# Predicted effects of mutations in a nanobody against a DUF7683 domain

The target is a DUF7683 domain-containing protein from Emticicia.

Target sequence: MEEVQRIIAYYNKESEDLVGEYPINLSLDILNTIFVPSPEDDIHLYFVYEIKENQATVLKKYTNIEFDFSNYSYFLECYNVSS
Starting nanobody sequence: QVQLQESGGGLVAAGGSLRLSCAASGNIFTFGVLGWYRQAPGKERELVASIFRRGITNYADSVKGRFTISRDNAKNTVYLAMASLKPEDTAVYYCAAGRSALIDIDDLTEDDFNYWGQGTQVTVSS

The predicted pose of the binder on its target:
């Protein structure tokens, strides 16, 4: 079983530099109500997914993130937890 | 799903420069890794340069200091700027994209790339 850490990463819209990240502990069941696997076989949401205002509206119910789409682009990202 | 198409190859004299482009049909900022491979006649395909979504780049020792990978997310295009070209750089160059951000930079292999272009020929004359 692969252990992963999911994050919401945000980037400066103009420079595209990574600004920061928020670790998240949302279940796949919740995440699959927010994100549609693309391609369809990414059912574990391992790929990078852009967070737009409609995803953010739902994510605000589970996180304390204050989204600022005027300055930042936000993405759901997943990476390995080394042990 | 995602299609990659290389361009910018051709014939160039040793010491010259070329810039390869790879146009993607999808949003390249959602890929975990983008890369350029090359295959010379009779040789195995080799990774030349890679760029991870967080901006980390990596290069084969044979091209360090001469090649630069970059991307323009607004144009859905990845580039390979090649300078100080040598005859041994002659190869078909392939653009490749990997879907997962789980990729370990130290363990990157061809299997981590899900989409491949059809290749563009670069020929460096002596």
């Amino acid at each position: 079983m692969e252990e992963v850490q999911r994050i919401i990463a945000y980037y400066n819209k103009e420079s595209e530099d990574l600004v920061g990240e928020y670790p998240i502990n949302l279940s796949l069941d919740i995440l699959n109500t927010i994100f549609v696997p693309s391609p369809e076989d990414d059912i574990h949401l391992y790929f990078v997914y852009e967070i737009k205002e409609n995803q953010a509206t739902v994510l605000k119910k589970y996180t304390n993130i204050e989204f600022d789409f005027s300055n930042y682009s936000y993405f759901l990202e997943c990476y390995n937890v080394s042990s | 799903q995602v299609q990659l198409q290389e361009s910018g190859g051709g014939l160039v004299a040793a010491g010259g420069s070329l810039r390869l482009s790879c146009a993607a049909s999808g949003n390249i900022f959602t890929f975990g890794v983008l890369g350029w491979y090359r295959q010379a006649p009779g040789k195995e395909r080799e990774l030349v340069a890679s760029i991870f979504r967080r901006g980390i780049t990596n290069y084969a020792d044979s091209v360090k200091g001469r090649f630069t990978i970059s991307r323009d997310n607004a144009k859905n295009t990845v580039y390979l700027a090649m300078a100080s070209l040598k005859p041994e750089d002659t190869a078909v160059y392939y653009c490749a994209a990997g879907r997962s951000a789980l990729i370990d930079i130290d363990d990157l292999t061809e299997d981590d790339f899900n989409y491949w272009g059809q290749g563009t020929q670069v020929t460096v004359s002596s």

Nothing here was measured in a laboratory: the structures, the contacts and every effect on binding are computed predictions. Residues are numbered sequentially along each chain.

1. If the binder carried F29E/T30I/R53Y, would its binding to the target get stronger? Phe29 and Thr30 sit in CDR1 and Arg53 in CDR2. In the parent, meaning the best design so far and here the starting nanobody, none of them has a contact that the model places with confidence. No, binding is predicted to weaken instead. Glu29, Ile30 and Tyr53 have no reliably placed contacts either, so the model offers no explanation, and the three mutations cannot be judged separately. The starting nanobody remains the parent.

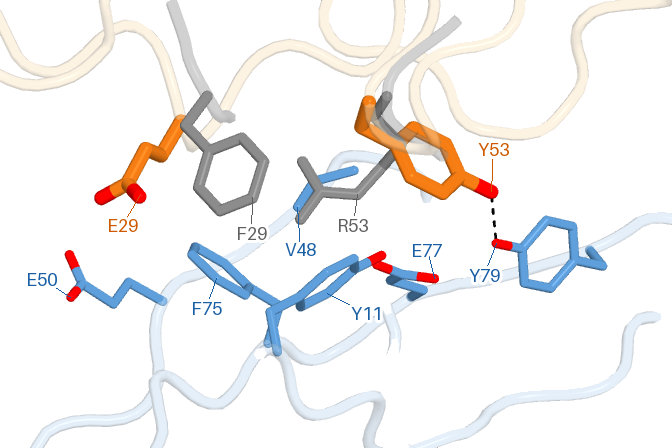
Close-up of F29E and R53Y, with the old side chains gray, the new ones orange and the target's Tyr11, Val48, Glu50, Phe75, Glu77 and Tyr79 blue. The close-ups each come from a single predicted structure, whose polar contacts are dashed; the text follows the consensus of the predictions, so the two can differ.

2. In the computational model, does F29H/T30I/S100T tighten or loosen the complex with the target? Phe29 and Thr30 are the CDR1 residues met above, and Ser100 lies in CDR3. None has a confidently placed contact in the parent. The triple mutation is predicted to tighten the complex. His29 now rests against the target's Phe75, Ile30 has a slight contact with Val48, and Thr100 hydrogen-bonds to the backbone of Tyr46 while lying against Phe47. A plausible reason is that the new side chains suit a partly aromatic surface, but the gain belongs to the three together. Ile30 was also present in the first mutant, where it was not enough. His29, Ile30 and Thr100 are carried forward in the new parent.

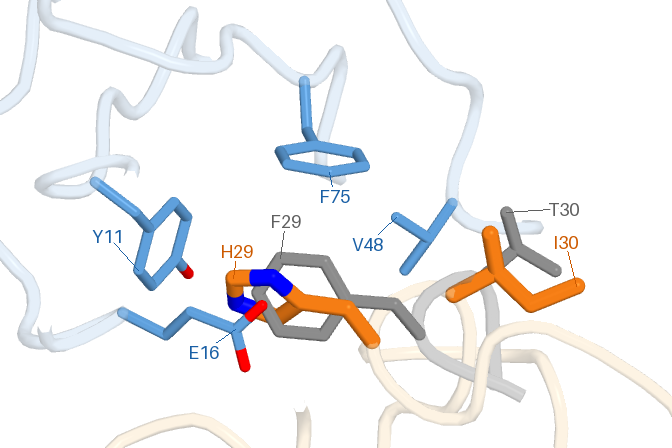
Close-up of F29H and T30I, with the target's Tyr11, Glu16, Val48 and Phe75.

3. Is the I30R/R54S/D104T mutant an improvement over the parent for binding the target? In the parent, Ile30 lightly touches Val48, and Asp104 in CDR3 lightly touches Ser83. Arg54 in CDR2 does much more: it lies against Leu18 and Tyr79, hydrogen-bonds to Tyr79, and forms salt bridges with Glu21 and Glu77. No, the mutant is predicted to be a large step backward. Arg30, Ser54 and Thr104 all lack a confidently modelled contact. Losing the positive charge of Arg54 beside two glutamates is a likely contributor, but this mutant cannot show how the blame divides. The parent is unchanged.

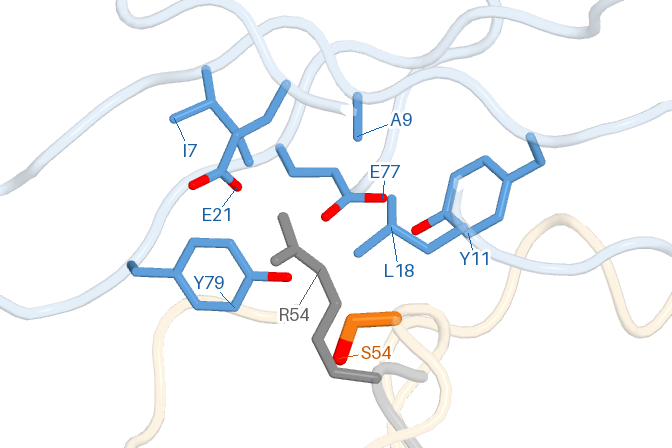
Close-up of R54S, with the target's Ile7, Ala9, Tyr11, Leu18, Glu21, Glu77 and Tyr79.

4. Does the I30M mutant lose affinity for the target? Ile30, in CDR1, has only its slight contact with the target's Val48. Yes, affinity is predicted to be lost. Met30 has no confidently placed contact. Both side chains are hydrophobic, and the contact at stake was small, so the contacts do not really explain the result. Ile30 stays in the parent.

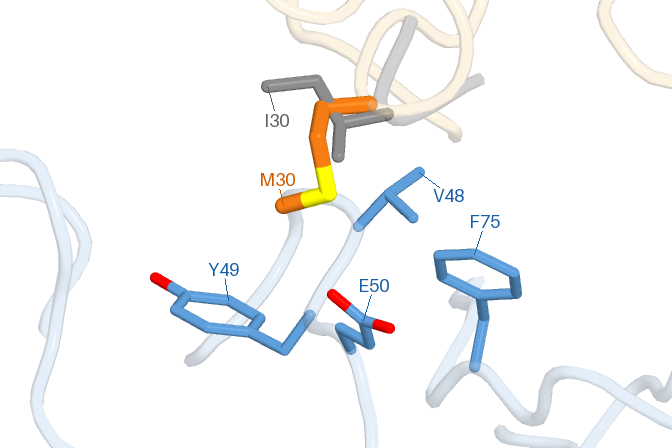
Close-up of I30M, with the target's Val48, Tyr49, Glu50 and Phe75.

5. If the binder carried T100D, would its binding to the target get stronger? In the parent, Thr100 in CDR3 hydrogen-bonds to the backbone of Tyr46 and lies against Phe47. No, binding is predicted to weaken. Neither contact is confidently seen with Asp100. One likely reason is that a negatively charged side chain is a poorer neighbor for the hydrophobic ring of Phe47. The parent keeps Thr100.

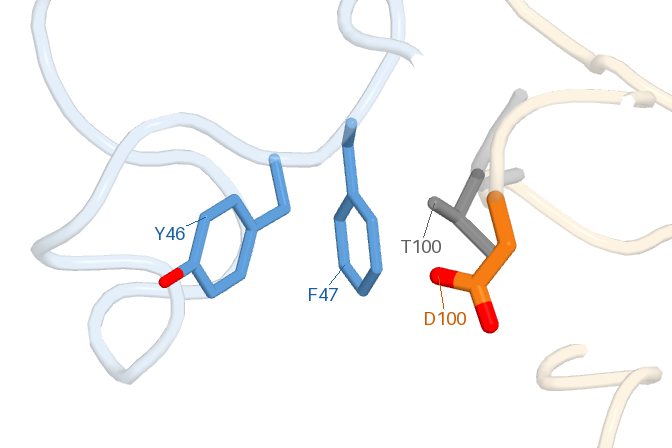
Close-up of T100D, with the target's Tyr46 and Phe47.

6. In the computational model, does T100S tighten or loosen the complex with the target? The residue being replaced is again Thr100, with its hydrogen bond to the backbone of Tyr46 and its contact with Phe47. The mutation is predicted to loosen the complex. Ser100 still lies against Phe47, but the hydrogen bond is gone, and elsewhere the binder's Leu102 loses its contact with the target's Val4. Serine keeps the hydroxyl group and lacks only threonine's methyl, so that small loss of bulk may matter here. Thr100 stays.

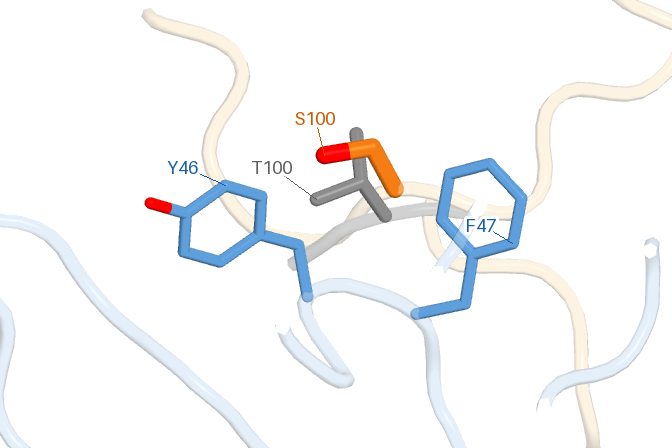
Close-up of T100S, with the target's Tyr46 and Phe47.

7. Is the R53H mutant an improvement over the parent for binding the target? Arg53, in CDR2, hydrogen-bonds to Tyr11, forms a salt bridge with Glu77, and lies against Tyr11, Val48 and Glu77. Yes, the mutant is a predicted improvement. His53 hydrogen-bonds to both Tyr11 and Glu77 and adds Phe75 to the residues it lies against. In CDR1, Asn27 gains a hydrogen bond to Glu50. There are losses too, all in CDR3: a backbone-to-backbone hydrogen bond between Arg99 and Val48, the one from Thr100 to the backbone of Tyr46, and the contact of Leu102 with Val4. Histidine probably suits the site because it is both aromatic and polar. His53 joins the parent.

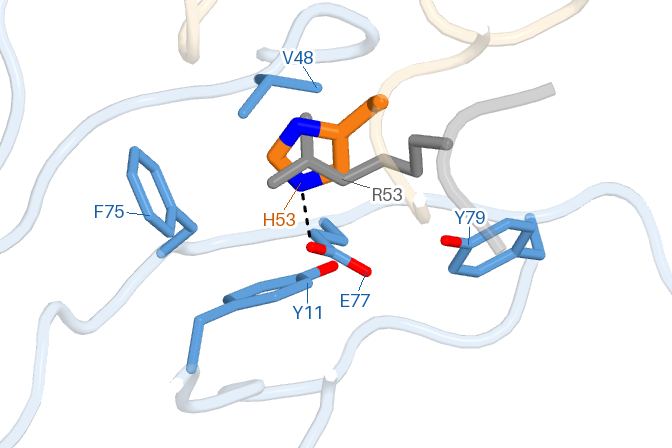
Close-up of R53H, with the target's Tyr11, Val48, Phe75, Glu77 and Tyr79.

8. Does the N27D mutant lose affinity for the target? Asn27, in CDR1, hydrogen-bonds to the target's Glu50 in the parent. Yes, affinity is predicted to be lost. Asp27 sits close to Glu50, and the two negative charges probably repel each other. A new hydrogen bond from the backbone of the binder's Ala74 to Glu16 does not make up for it. Asn27 is kept.

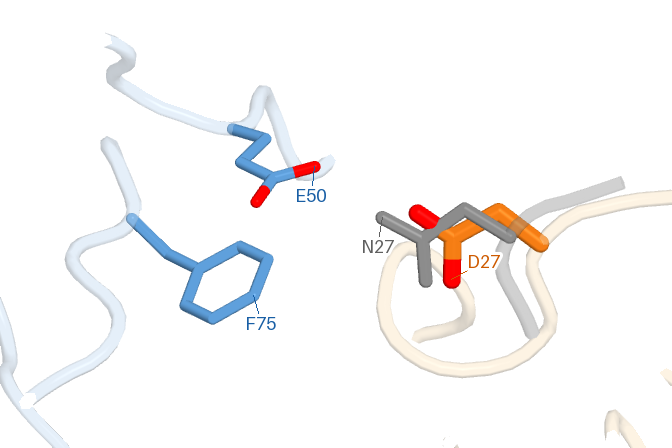
Close-up of N27D, with the target's Glu50 and Phe75.

9. If the binder carried I30P, would its binding to the target get stronger? In the current parent, Ile30 makes slight contacts with Val48, Glu50 and Phe75. No, binding is predicted to weaken by a large margin. Pro30 has no confidently placed contact. The contacts given up are too slight to account for such a drop; proline's rigid ring may disturb the shape of the loop. Ile30 remains.

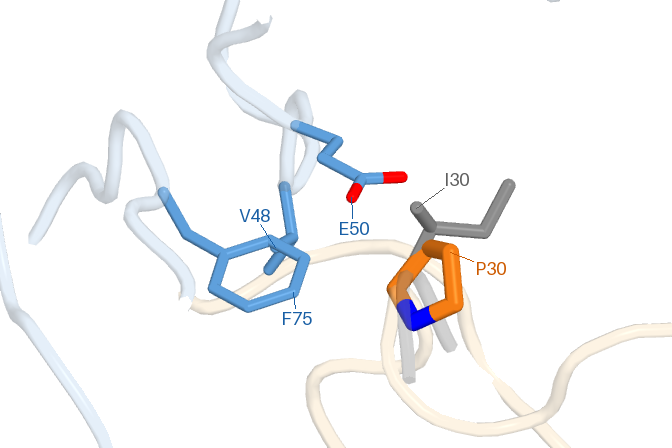
Close-up of I30P, with the target's Val48, Glu50 and Phe75.

10. In the computational model, does R54Y tighten or loosen the complex with the target? Arg54 still lies against Leu18 and Tyr79, hydrogen-bonds to Tyr79, and pairs its charge with Glu21 and Glu77. The mutation is predicted to loosen the complex greatly. No contact of Tyr54 can be placed with confidence. Tyrosine offers size and an aromatic ring but no positive charge, which is probably what the two glutamates call for. The parent retains Arg54.

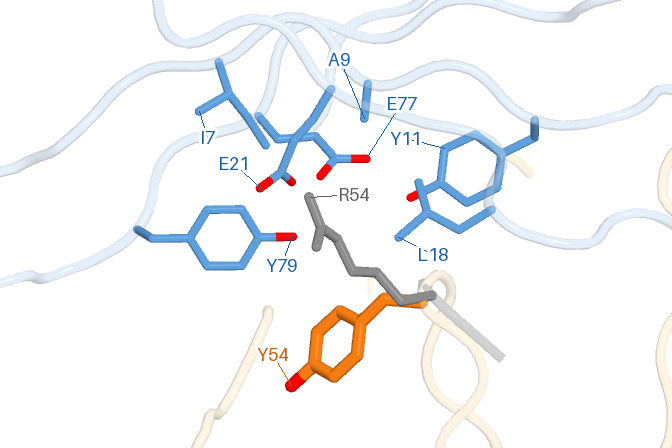
Close-up of R54Y, laid onto the parent's pose, with the target's Ile7, Ala9, Tyr11, Leu18, Glu21, Glu77 and Tyr79.

11. Is the H53F mutant an improvement over the parent for binding the target? His53 hydrogen-bonds to Tyr11 and Glu77 and lies against both, as well as against Val48 and Phe75. No, it is predicted to be a large step backward. Phe53 has no confidently modelled contact. Phenylalanine keeps an aromatic ring but cannot hydrogen-bond through its side chain, which suggests that the ring alone does not satisfy this site. His53 stays.

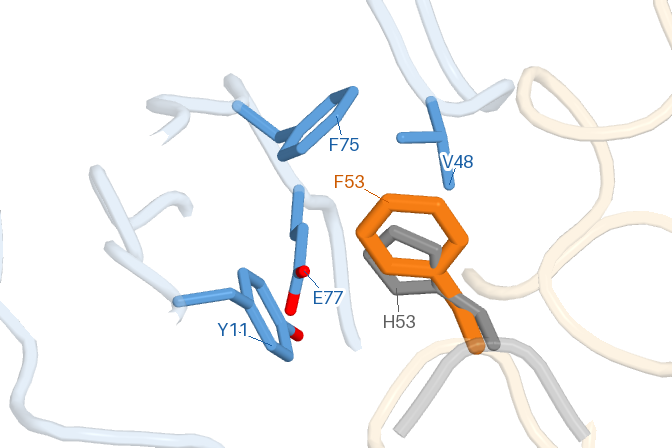
Close-up of H53F, with the target's Tyr11, Val48, Phe75 and Glu77.

12. Does the L102W mutant lose affinity for the target? Leu102, in CDR3, lies against Tyr79 and Asn80 in the parent. Yes, a large loss of affinity is predicted. Trp102 only grazes Cys78, Tyr79 and Asn80, and the neighboring Thr100 loses its contact with Phe47. Tryptophan is much larger than leucine, so it may simply be too bulky here. Leu102 is retained.

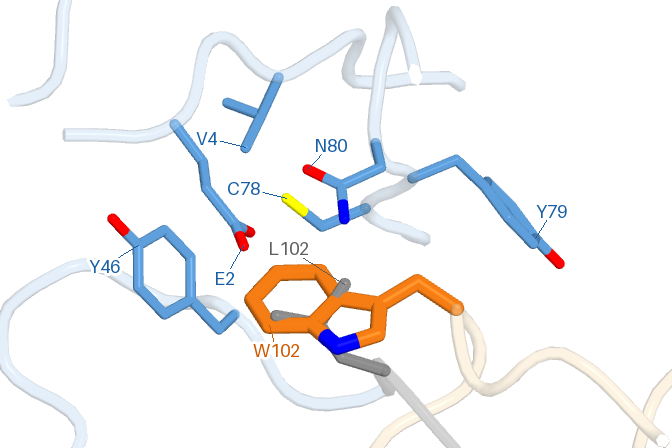
Close-up of L102W, with the target's Glu2, Val4, Tyr46, Cys78, Tyr79 and Asn80.

13. If the binder carried R54S, this time as a lone mutation, would its binding to the target get stronger? Arg54 has the same contacts as before: Leu18, Tyr79 and the salt bridges with Glu21 and Glu77. No, binding is predicted to weaken greatly. Ser54 has no confidently placed contact, and it is short and uncharged, so it probably cannot replace the arginine. This mutation is thus enough by itself for a large predicted loss, although the shares of its partners in the earlier triple mutant remain unknown. Arg54 stays.

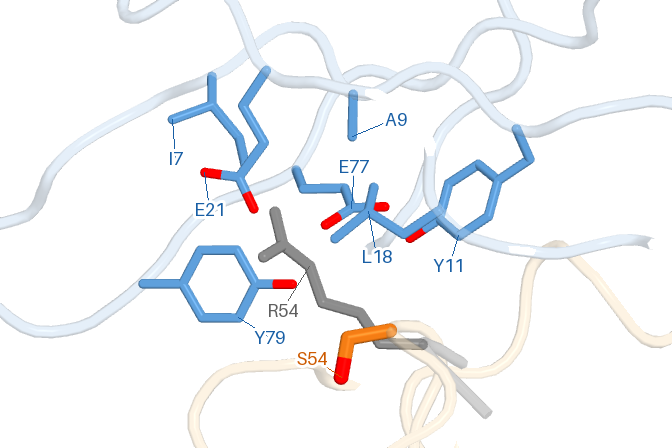
Close-up of R54S, with the target's Ile7, Ala9, Tyr11, Leu18, Glu21, Glu77 and Tyr79.

14. In the computational model, does G32R tighten or loosen the complex with the target? Gly32, in CDR1, has no lasting contact with the target in the parent. The mutation is predicted to tighten the complex greatly. Arg32 hydrogen-bonds to the backbone of Tyr46 and Cys78 and lies against Val48, while Thr100 loses its contact with Phe47. Glycine has no side chain to offer, so a long, polar one probably gains here by reaching the target's backbone. Arg32 is carried into the new parent.

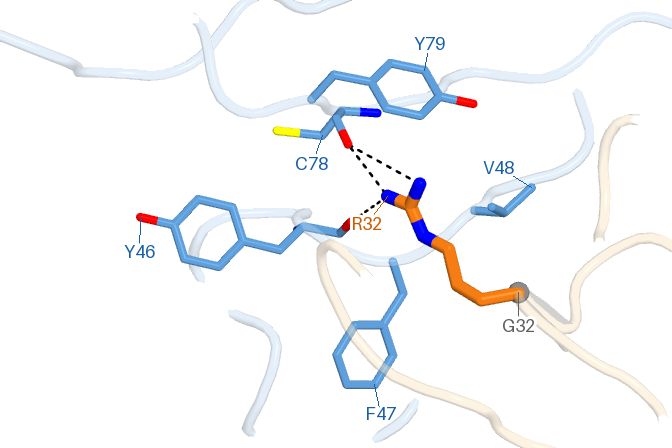
Close-up of G32R, with the target's Tyr46, Phe47, Val48, Cys78 and Tyr79.

15. Is the H29T mutant an improvement over the parent for binding the target? His29, in CDR1, lies against the target's Tyr11 and Phe75. No, it is predicted to be a large step backward. Thr29 has no confidently placed contact. Threonine is smaller and has no aromatic ring, so it is probably a weaker partner for two aromatic residues. The parent keeps His29.

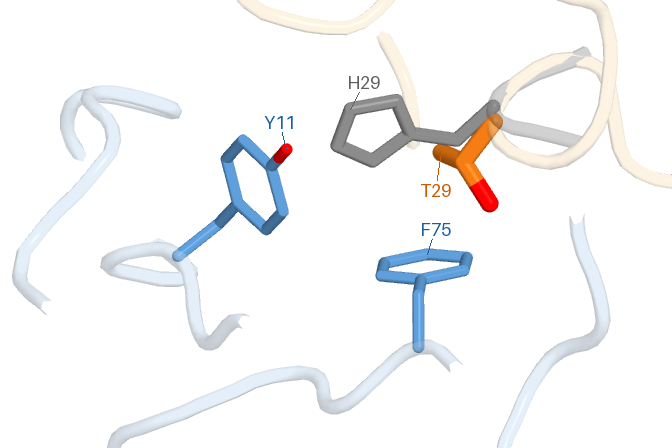
Close-up of H29T, laid onto the parent's pose, with the target's Tyr11 and Phe75.

16. Does the I30D/T100F/L102R mutant lose affinity for the target? In the parent, Ile30 slightly touches Val48, Glu50 and Phe75, Thr100 slightly touches Phe47, and Leu102 lies against Tyr79. Yes, a large loss of affinity is predicted. Asp30, Phe100 and Arg102 all lack confidently modelled contacts. A negative charge introduced near Glu50 may be part of the cause, but the three mutations cannot be separated. The parent is unchanged.

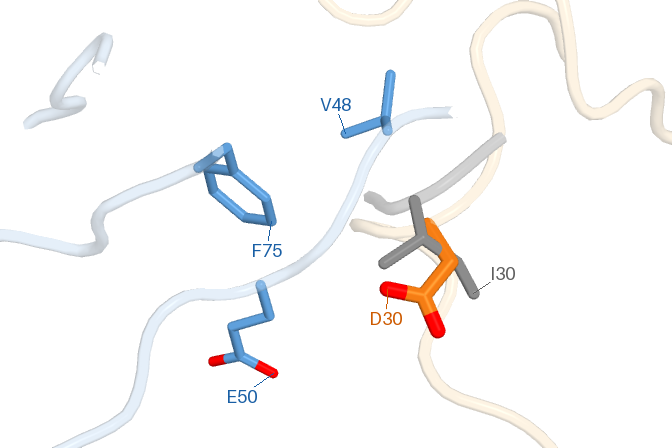
Close-up of I30D, laid onto the parent's pose, with the target's Val48, Glu50 and Phe75.

The best design overall is therefore the parent that gained Arg32. It differs from the starting nanobody by F29H/T30I/G32R/R53H/S100T, and its predicted binding is far better.

Final nanobody sequence: QVQLQESGGGLVAAGGSLRLSCAASGNIHIFRVLGWYRQAPGKERELVASIFHRGITNYADSVKGRFTISRDNAKNTVYLAMASLKPEDTAVYYCAAGRTALIDIDDLTEDDFNYWGQGTQVTVSS

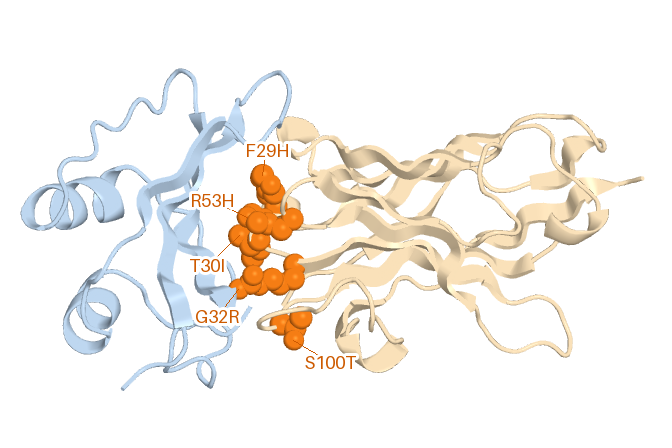
The whole final complex, with the target pale blue, the binder pale orange and the side chains that differ from the start shown as orange spheres.

What does this target want from a binder? The predictions favor a surface that answers both its aromatic residues and its glutamates. The clearest need is at position 54, where arginine meets Glu21, Glu77 and Tyr79; serine and tyrosine are each far worse. Position 53 favors histidine, which combines a ring with hydrogen bonding beside Tyr11, Phe75 and Glu77. Arginine is predicted to be weaker there and phenylalanine much weaker, while tyrosine was tried only in company. Position 29 favors histidine over threonine against Tyr11 and Phe75. Position 32 favors arginine over glycine, for its reach to the backbone of Tyr46 and Cys78.

In CDR3, position 102 favors a medium-sized hydrophobic leucine over bulky tryptophan. Position 100 favors threonine over serine or aspartate, although both comparisons predate His53 and Arg32, and its contact has since faded. Position 30 favors isoleucine over methionine and, more strongly, over proline, for reasons its slight contacts leave unclear. Position 27 favors neutral asparagine beside Glu50.

Other modelled contacts were never tested by mutation: Arg71 and Asn73 with Glu16, Arg99 with Phe47 and the backbone of Ser38 and Val48, and Ala101 with Phe47. They are reasonable to preserve, but their importance is unproven. Above all, the predictions advise against placing negative charge near the target's glutamates, as the Asp27 mutant illustrates, and against giving up Arg54.